# Side-chain swaps in a minibinder against a Pseudomonas LuxR-type protein

The target is an HTH luxR-type domain-containing protein from Pseudomonas.

Target sequence: MSWIDREAKMGTRSLETLHTYGVKQLTAREVEILKWTAEGKTAGDIAIILSMKERTVHFHVANAVQKMGVCNKTAAVVQAALSGIF

Starting binder sequence: SNAVEILREIKRIIRRDFRSGILSPRETRQLLAELNDIFEAVVEAMPVPESLRRAFTELLDDVLEDVEEIENQ

The two are predicted to dock like this:
Amino acid sequence: MSWIDREAKMGTRSLETLHTYGVKQLTAREVEILKWTAEGKTAGDIAIILSMKERTVHFHVANAVQKMGVCNKTAAVVQAALSGIF
Amino acid sequence: SNAVEILREIKRIIRRDFRSGILSPRETRQLLAELNDIFEAVVEAMPVPESLRRAFTELLDDVLEDVEEIENQ
């Protein structure tokens, strides 16, 4: 299921607007985790770095993926890099 | 730029996972299609430097070449 359906109230907004809106809603923690992911860190590594449980890292990644309207964390990292988030 | 280096790292990771069997050819093609959709949306929305366009094109081409090589065995 695409994240567009989860954002159904956005209606006829362009794909550009949907991606920009999702990127703006990322928390600082979500951006931080995507940055470590872009550097090749595993969820286990990130959990240690940020002093949180690995399950919590996975929840932040899943939330970021949903907010960005992409299918997976690799796509999230690529979109973030191309959009200038980091 | 930082974005160019991130794309090169992502290419390395995808190639590693494909060659090791973590990603199947089908999963790899689906991932490439999703990345291409993202790239097209970004290019439509804003100017993209030539170096970044080239890095992304190389990612698609190199990974697809790996996939096609295996499928043609």

All structures and outcomes described here are computed predictions, not experimental measurements.

1. I38R likely disfavors complex formation. In the starting design, which is the first incumbent, I38 on binder helix 2 rests against target A75 and Q79. The variant has no reliable pose, so its contacts are unknown, but a long, charged arginine plausibly fits poorly where a compact hydrocarbon sat. I38 stays.

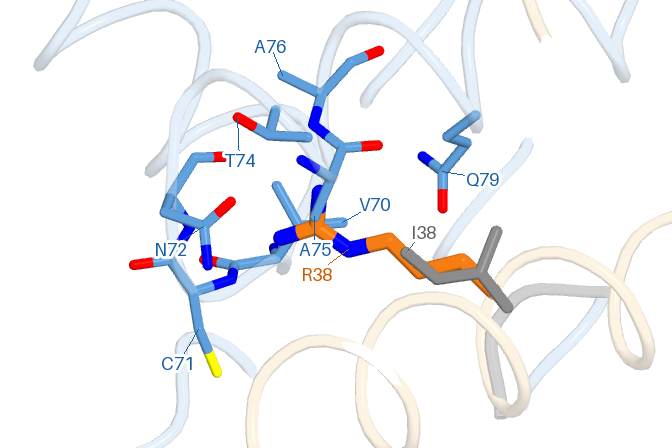
I38R overlaid on the incumbent's pose near target A75 and Q79, with the old side chain gray, the new one orange and target residues blue. Only one of the repeated predictions is pictured each time, with dashes for its possible hydrogen bonds; only those that persist from model to model count as bonds in the text.

2. What is modeled in this case is E34F, and it appears to impair binding. E34, on binder helix 2, lies against target C71 and hydrogen-bonds to target N72. A phenyl ring cannot make that bond and adds bulk. Either could matter, although the variant cannot be placed with confidence. E34 stays.

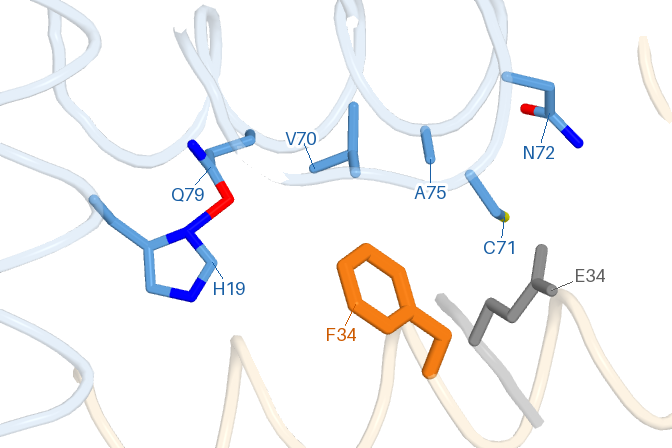
E34F beside target C71 and N72.

3. With I6N in place, predicted binding falls. I6, on binder helix 1, meets a nonpolar patch formed by target A38, A81 and F86. No dependable pose emerges for asparagine, whose amide would probably give up water there without finding a polar partner. The swap is dropped.

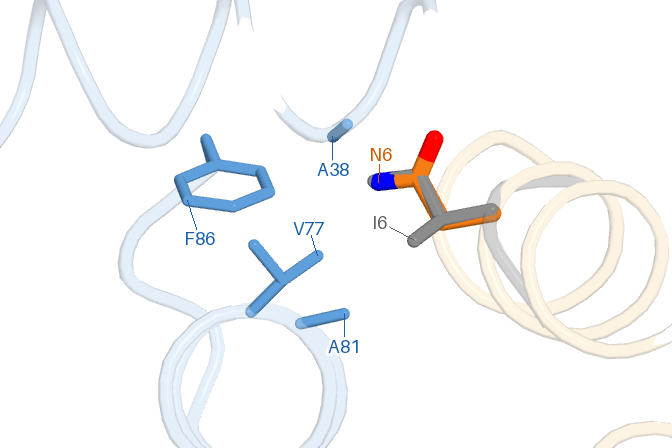
I6N overlaid on the incumbent's pose near target A38, A81 and F86.

4. In the L52R variant, the binder's modeled hold on the target is weaker. L52 reaches from binder helix 3 to target L82, which binder F39 and V42 also touch. The new pose is uncertain, but a charge presumably disrupts this hydrophobic cluster. L52 stays.

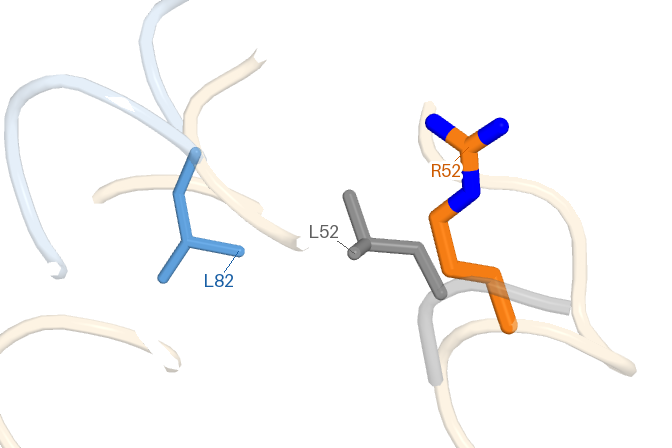
L52R overlaid on the incumbent's pose beside target L82.

5. As a result of I38N, predicted affinity decreases. Asparagine is close to isoleucine in size, yet the model no longer places the binder reliably. Taken with the arginine result, this suggests that polar groups are a poor substitute for isoleucine against target A75 and Q79. The incumbent stands.

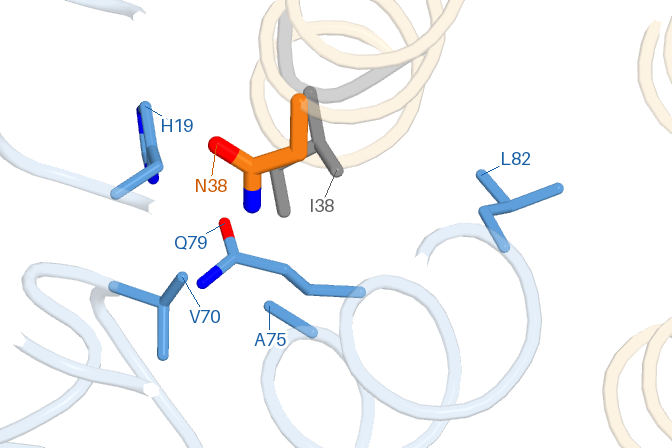
I38N overlaid on the incumbent's pose near target V70, A75 and Q79.

6. E34D likely leaves complex formation about as favorable as before. The pose shifts, and the shorter acid keeps the contact with target C71 but loses the hydrogen bond to target N72. That bond therefore seems dispensable here, at least when a small acidic residue remains. The incumbent keeps E34.

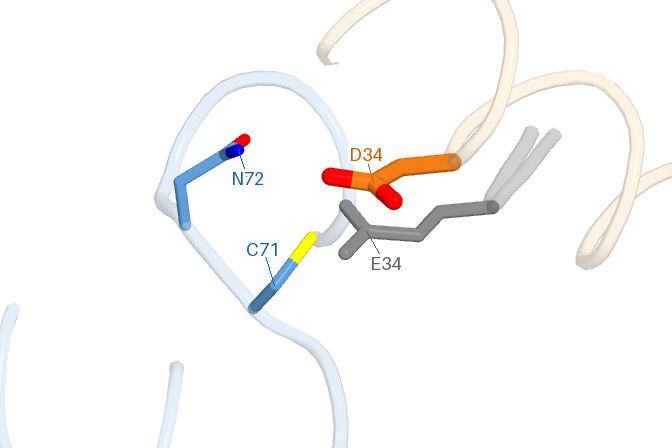
E34D beside target C71 and N72.

7. The swap modeled here is A41R, and it appears to enhance binding greatly. On binder helix 2, A41 only grazes target H19, whereas arginine reaches target L15. The pose also shifts, bringing F56 of binder helix 3 against target V78. The gain may come from arginine's long reach, from this new hydrophobic contact, or from both. The variant becomes the incumbent.

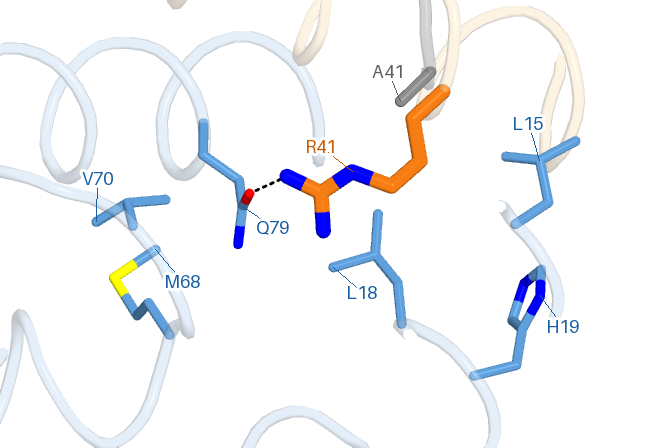
A41R near target L15, L18 and H19.

8. With V42R/M46Y in place, predicted binding falls sharply. On binder helix 2, R42 keeps valine's contact with target L82 and adds a hydrogen bond to its backbone. In the binder's loop, Y46 loses methionine's contact with target S83. As the pose shifts, binder N2 hydrogen-bonds to the backbone of target F86 and binder I14 meets target T74, but binder A3 and F56 leave target A81 and V78, respectively. The new bonds apparently fail to repay the lost packing, though neither swap can be blamed alone. Both are dropped.

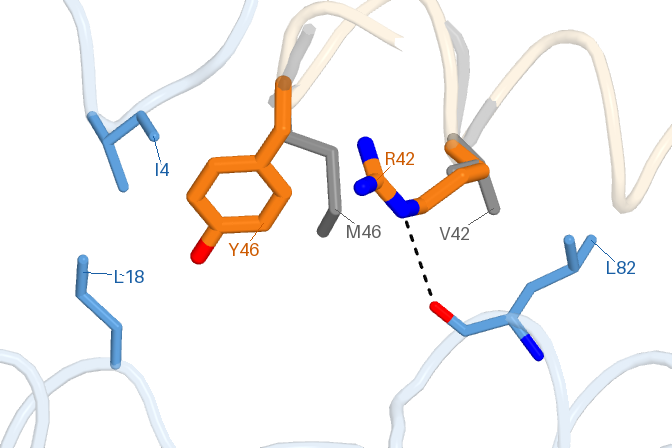
V42R/M46Y near target I4, L18 and L82, with the incumbent overlaid on the new pose.

9. In the I6A variant, the binder's modeled hold is stronger. Alanine keeps the contact with target F86 and gives up target A38 and A81. Meanwhile binder N2 gains target F86, and binder E9 gains target A38 and G40. A smaller side chain may let helix 1 settle against the target without the polar cost of asparagine. I6A joins A41R in the incumbent.

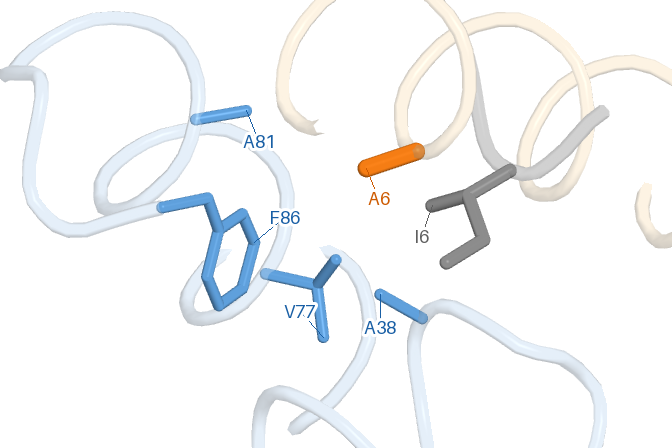
I6A near target A38, A81 and F86.

10. As a result of E9D, predicted affinity decreases. E9, on binder helix 1, lies along target A38, E39 and G40, while aspartate only brushes the first two. Since the charge is unchanged, the loss probably reflects a side chain one methylene too short. E9 stays.

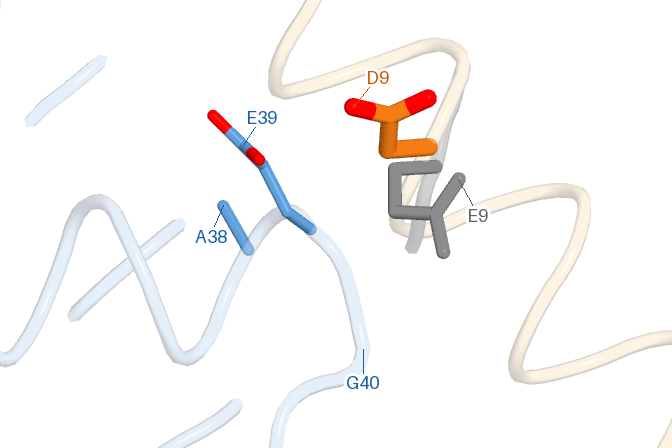
E9D beside target A38, E39 and G40.

11. E34Y/L35I likely disfavors complex formation strongly. On binder helix 2, E34 engages target C71 and N72, and L35 sits against target A75 and V78. The variant yields no trustworthy pose. Tyrosine recalls the unfavorable phenylalanine at position 34, and isoleucine branches closer to the backbone than leucine, but their effects cannot be separated. Neither is kept.

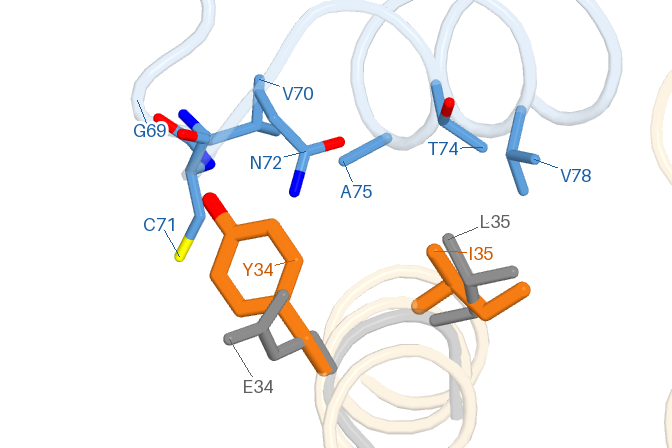
E34Y/L35I overlaid on the incumbent's pose near target C71, N72, A75 and V78.

12. What is modeled next is I10V/I38V, and it appears to enhance binding. On binder helix 1, V10 retains target V77 and V78 but releases T74. On helix 2, V38 retains target Q79 but releases V70 and A75. These losses do not explain the gain, and neither swap is tested alone. Both preserve a branched, nonpolar side chain while removing one carbon, which may ease the fit. Both enter the incumbent.

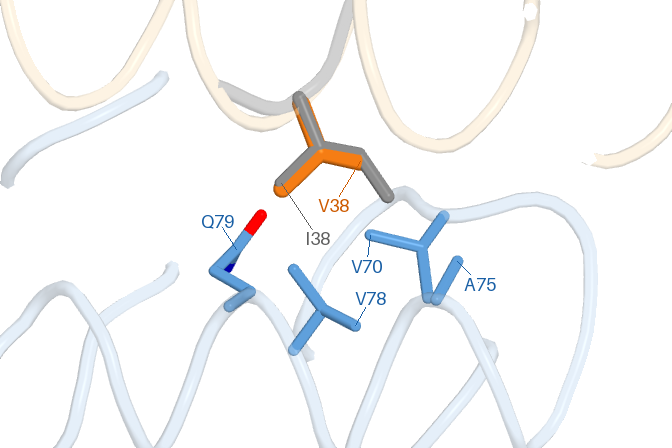
I38V near target V70, A75 and Q79, with the earlier binder overlaid on the new pose.

13. With R41Y/A45G in place, predicted binding falls. By now R41, on binder helix 2, only skims target G69, V70 and Q79, whereas tyrosine rests against target Y21. Binder position 45 makes no lasting contact with either side chain. The contacts thus leave the loss unexplained, although glycine may loosen the helix and arginine's charge may be missed. The incumbent stands.

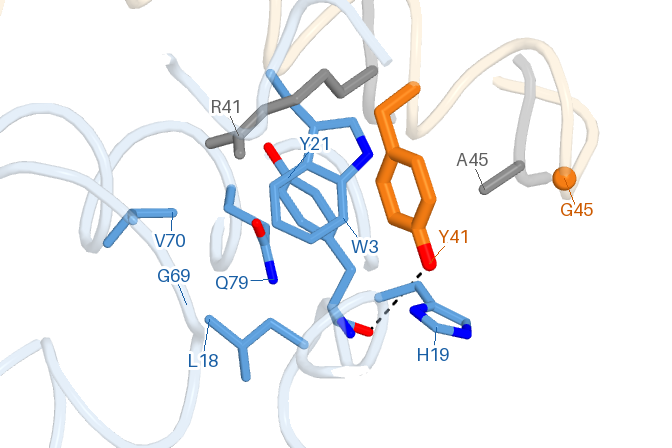
R41Y/A45G near target Y21, G69, V70 and Q79.

14. In the E34D/R41L variant, the binder's modeled hold is weaker. Binder D34 again keeps target C71 without the bond to target N72, and binder L41 loses even arginine's light contacts. Because E34D was about neutral in an earlier background, suspicion falls on R41L, though a joint effect remains possible. Both swaps are dropped.

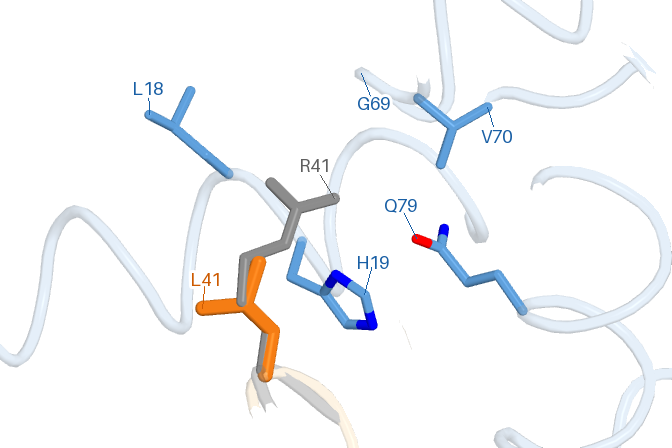
R41L near target G69, V70 and Q79.

15. As a result of E34W/F56L, predicted affinity decreases steeply. The binder adopts a different pose, in which W34 meets target Q79 and L82 instead of C71 and N72. On binder helix 3, L56 lacks phenylalanine's contact with target V78. A large ring at position 34 may displace the binder, and the smaller residue at 56 may also contribute. Neither is kept.

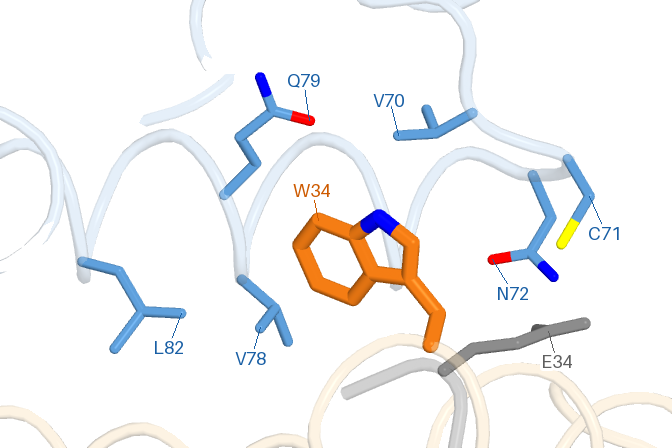
E34W with target C71, N72, Q79 and L82.

16. V38Y likely disfavors complex formation by a wide margin. Binder V38 sits against target Q79, and with tyrosine there the model finds no convincing pose. The large ring with its polar hydroxyl probably crowds a site that has accommodated only compact nonpolar residues. V38 stays.

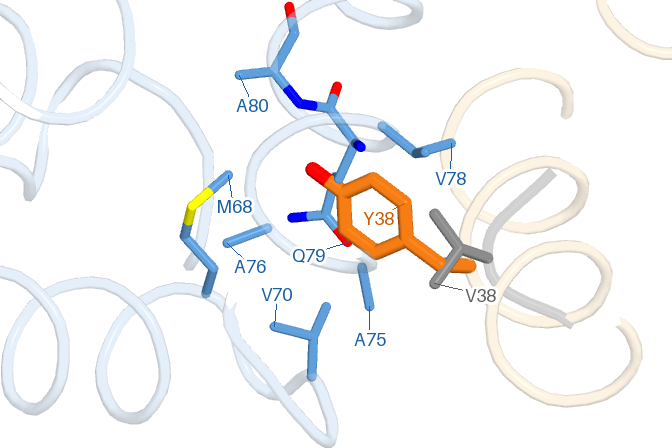
V38Y overlaid on the incumbent's pose near target V70, A75 and Q79.

17. The swap modeled here is E9I, and it appears to leave binding essentially unaffected. On binder helix 1, isoleucine keeps the contacts with target A38 and E39, though not G40. Set beside the aspartate result, this suggests that packing matters more than charge at this position. The incumbent keeps E9.

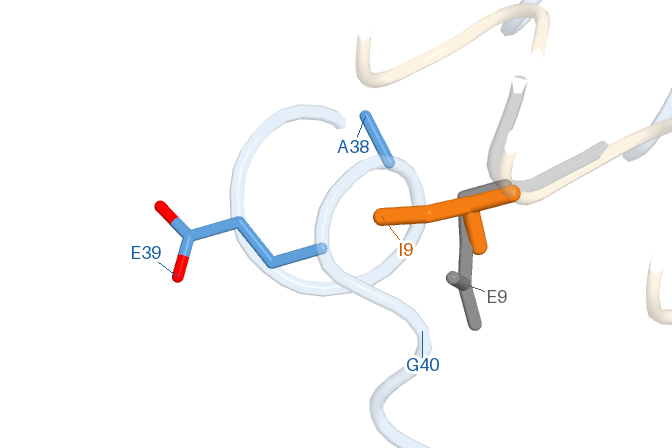
E9I beside target A38, E39 and G40.

The best design overall is variant 12, which carries I6A/I10V/I38V/A41R and is predicted to bind far better than the start, with a confidently modeled interface.

Final binder sequence: SNAVEALREVKRIIRRDFRSGILSPRETRQLLAELNDVFERVVEAMPVPESLRRAFTELLDDVLEDVEEIENQ

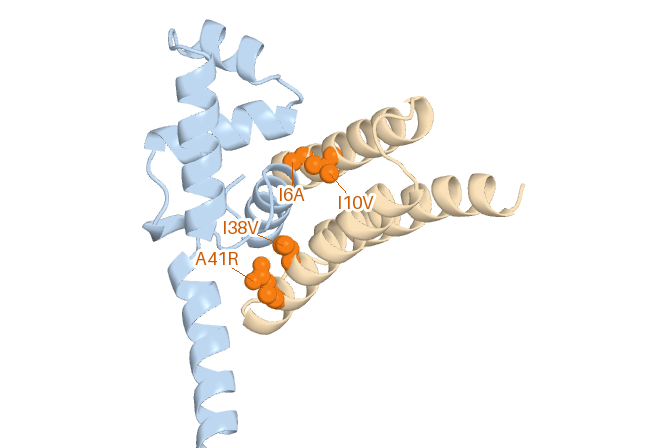
The final complex, with the target pale blue, the binder pale orange and the side chains that differ from the start as orange spheres.

The predictions favor a largely nonpolar binder face against the target helix that runs through T74 to S83. Binder L7, V10, L31, L35 and F56 together cover target T74, A75, V77, V78 and A81, while binder F39, V42, M46 and L52 cover target L82 and S83. Within this face, compact side chains do best: alanine at binder position 6, and valines, tested as a pair, at 10 and 38.

Around that face, the predictions favor arginine at binder position 41, although its final contacts do not show why. Position 34 suits an acid beside target C71 and N72, and position 9 suits a residue able to pack against target A38 and E39, such as glutamate or isoleucine. They disfavor aromatic rings at binder position 34, polar or bulky residues at 38, asparagine at 6, aspartate at 9 and arginine at 52. The pairs V42R/M46Y and R41Y/A45G are also best avoided, and they show that an added hydrogen bond or contact need not improve predicted binding.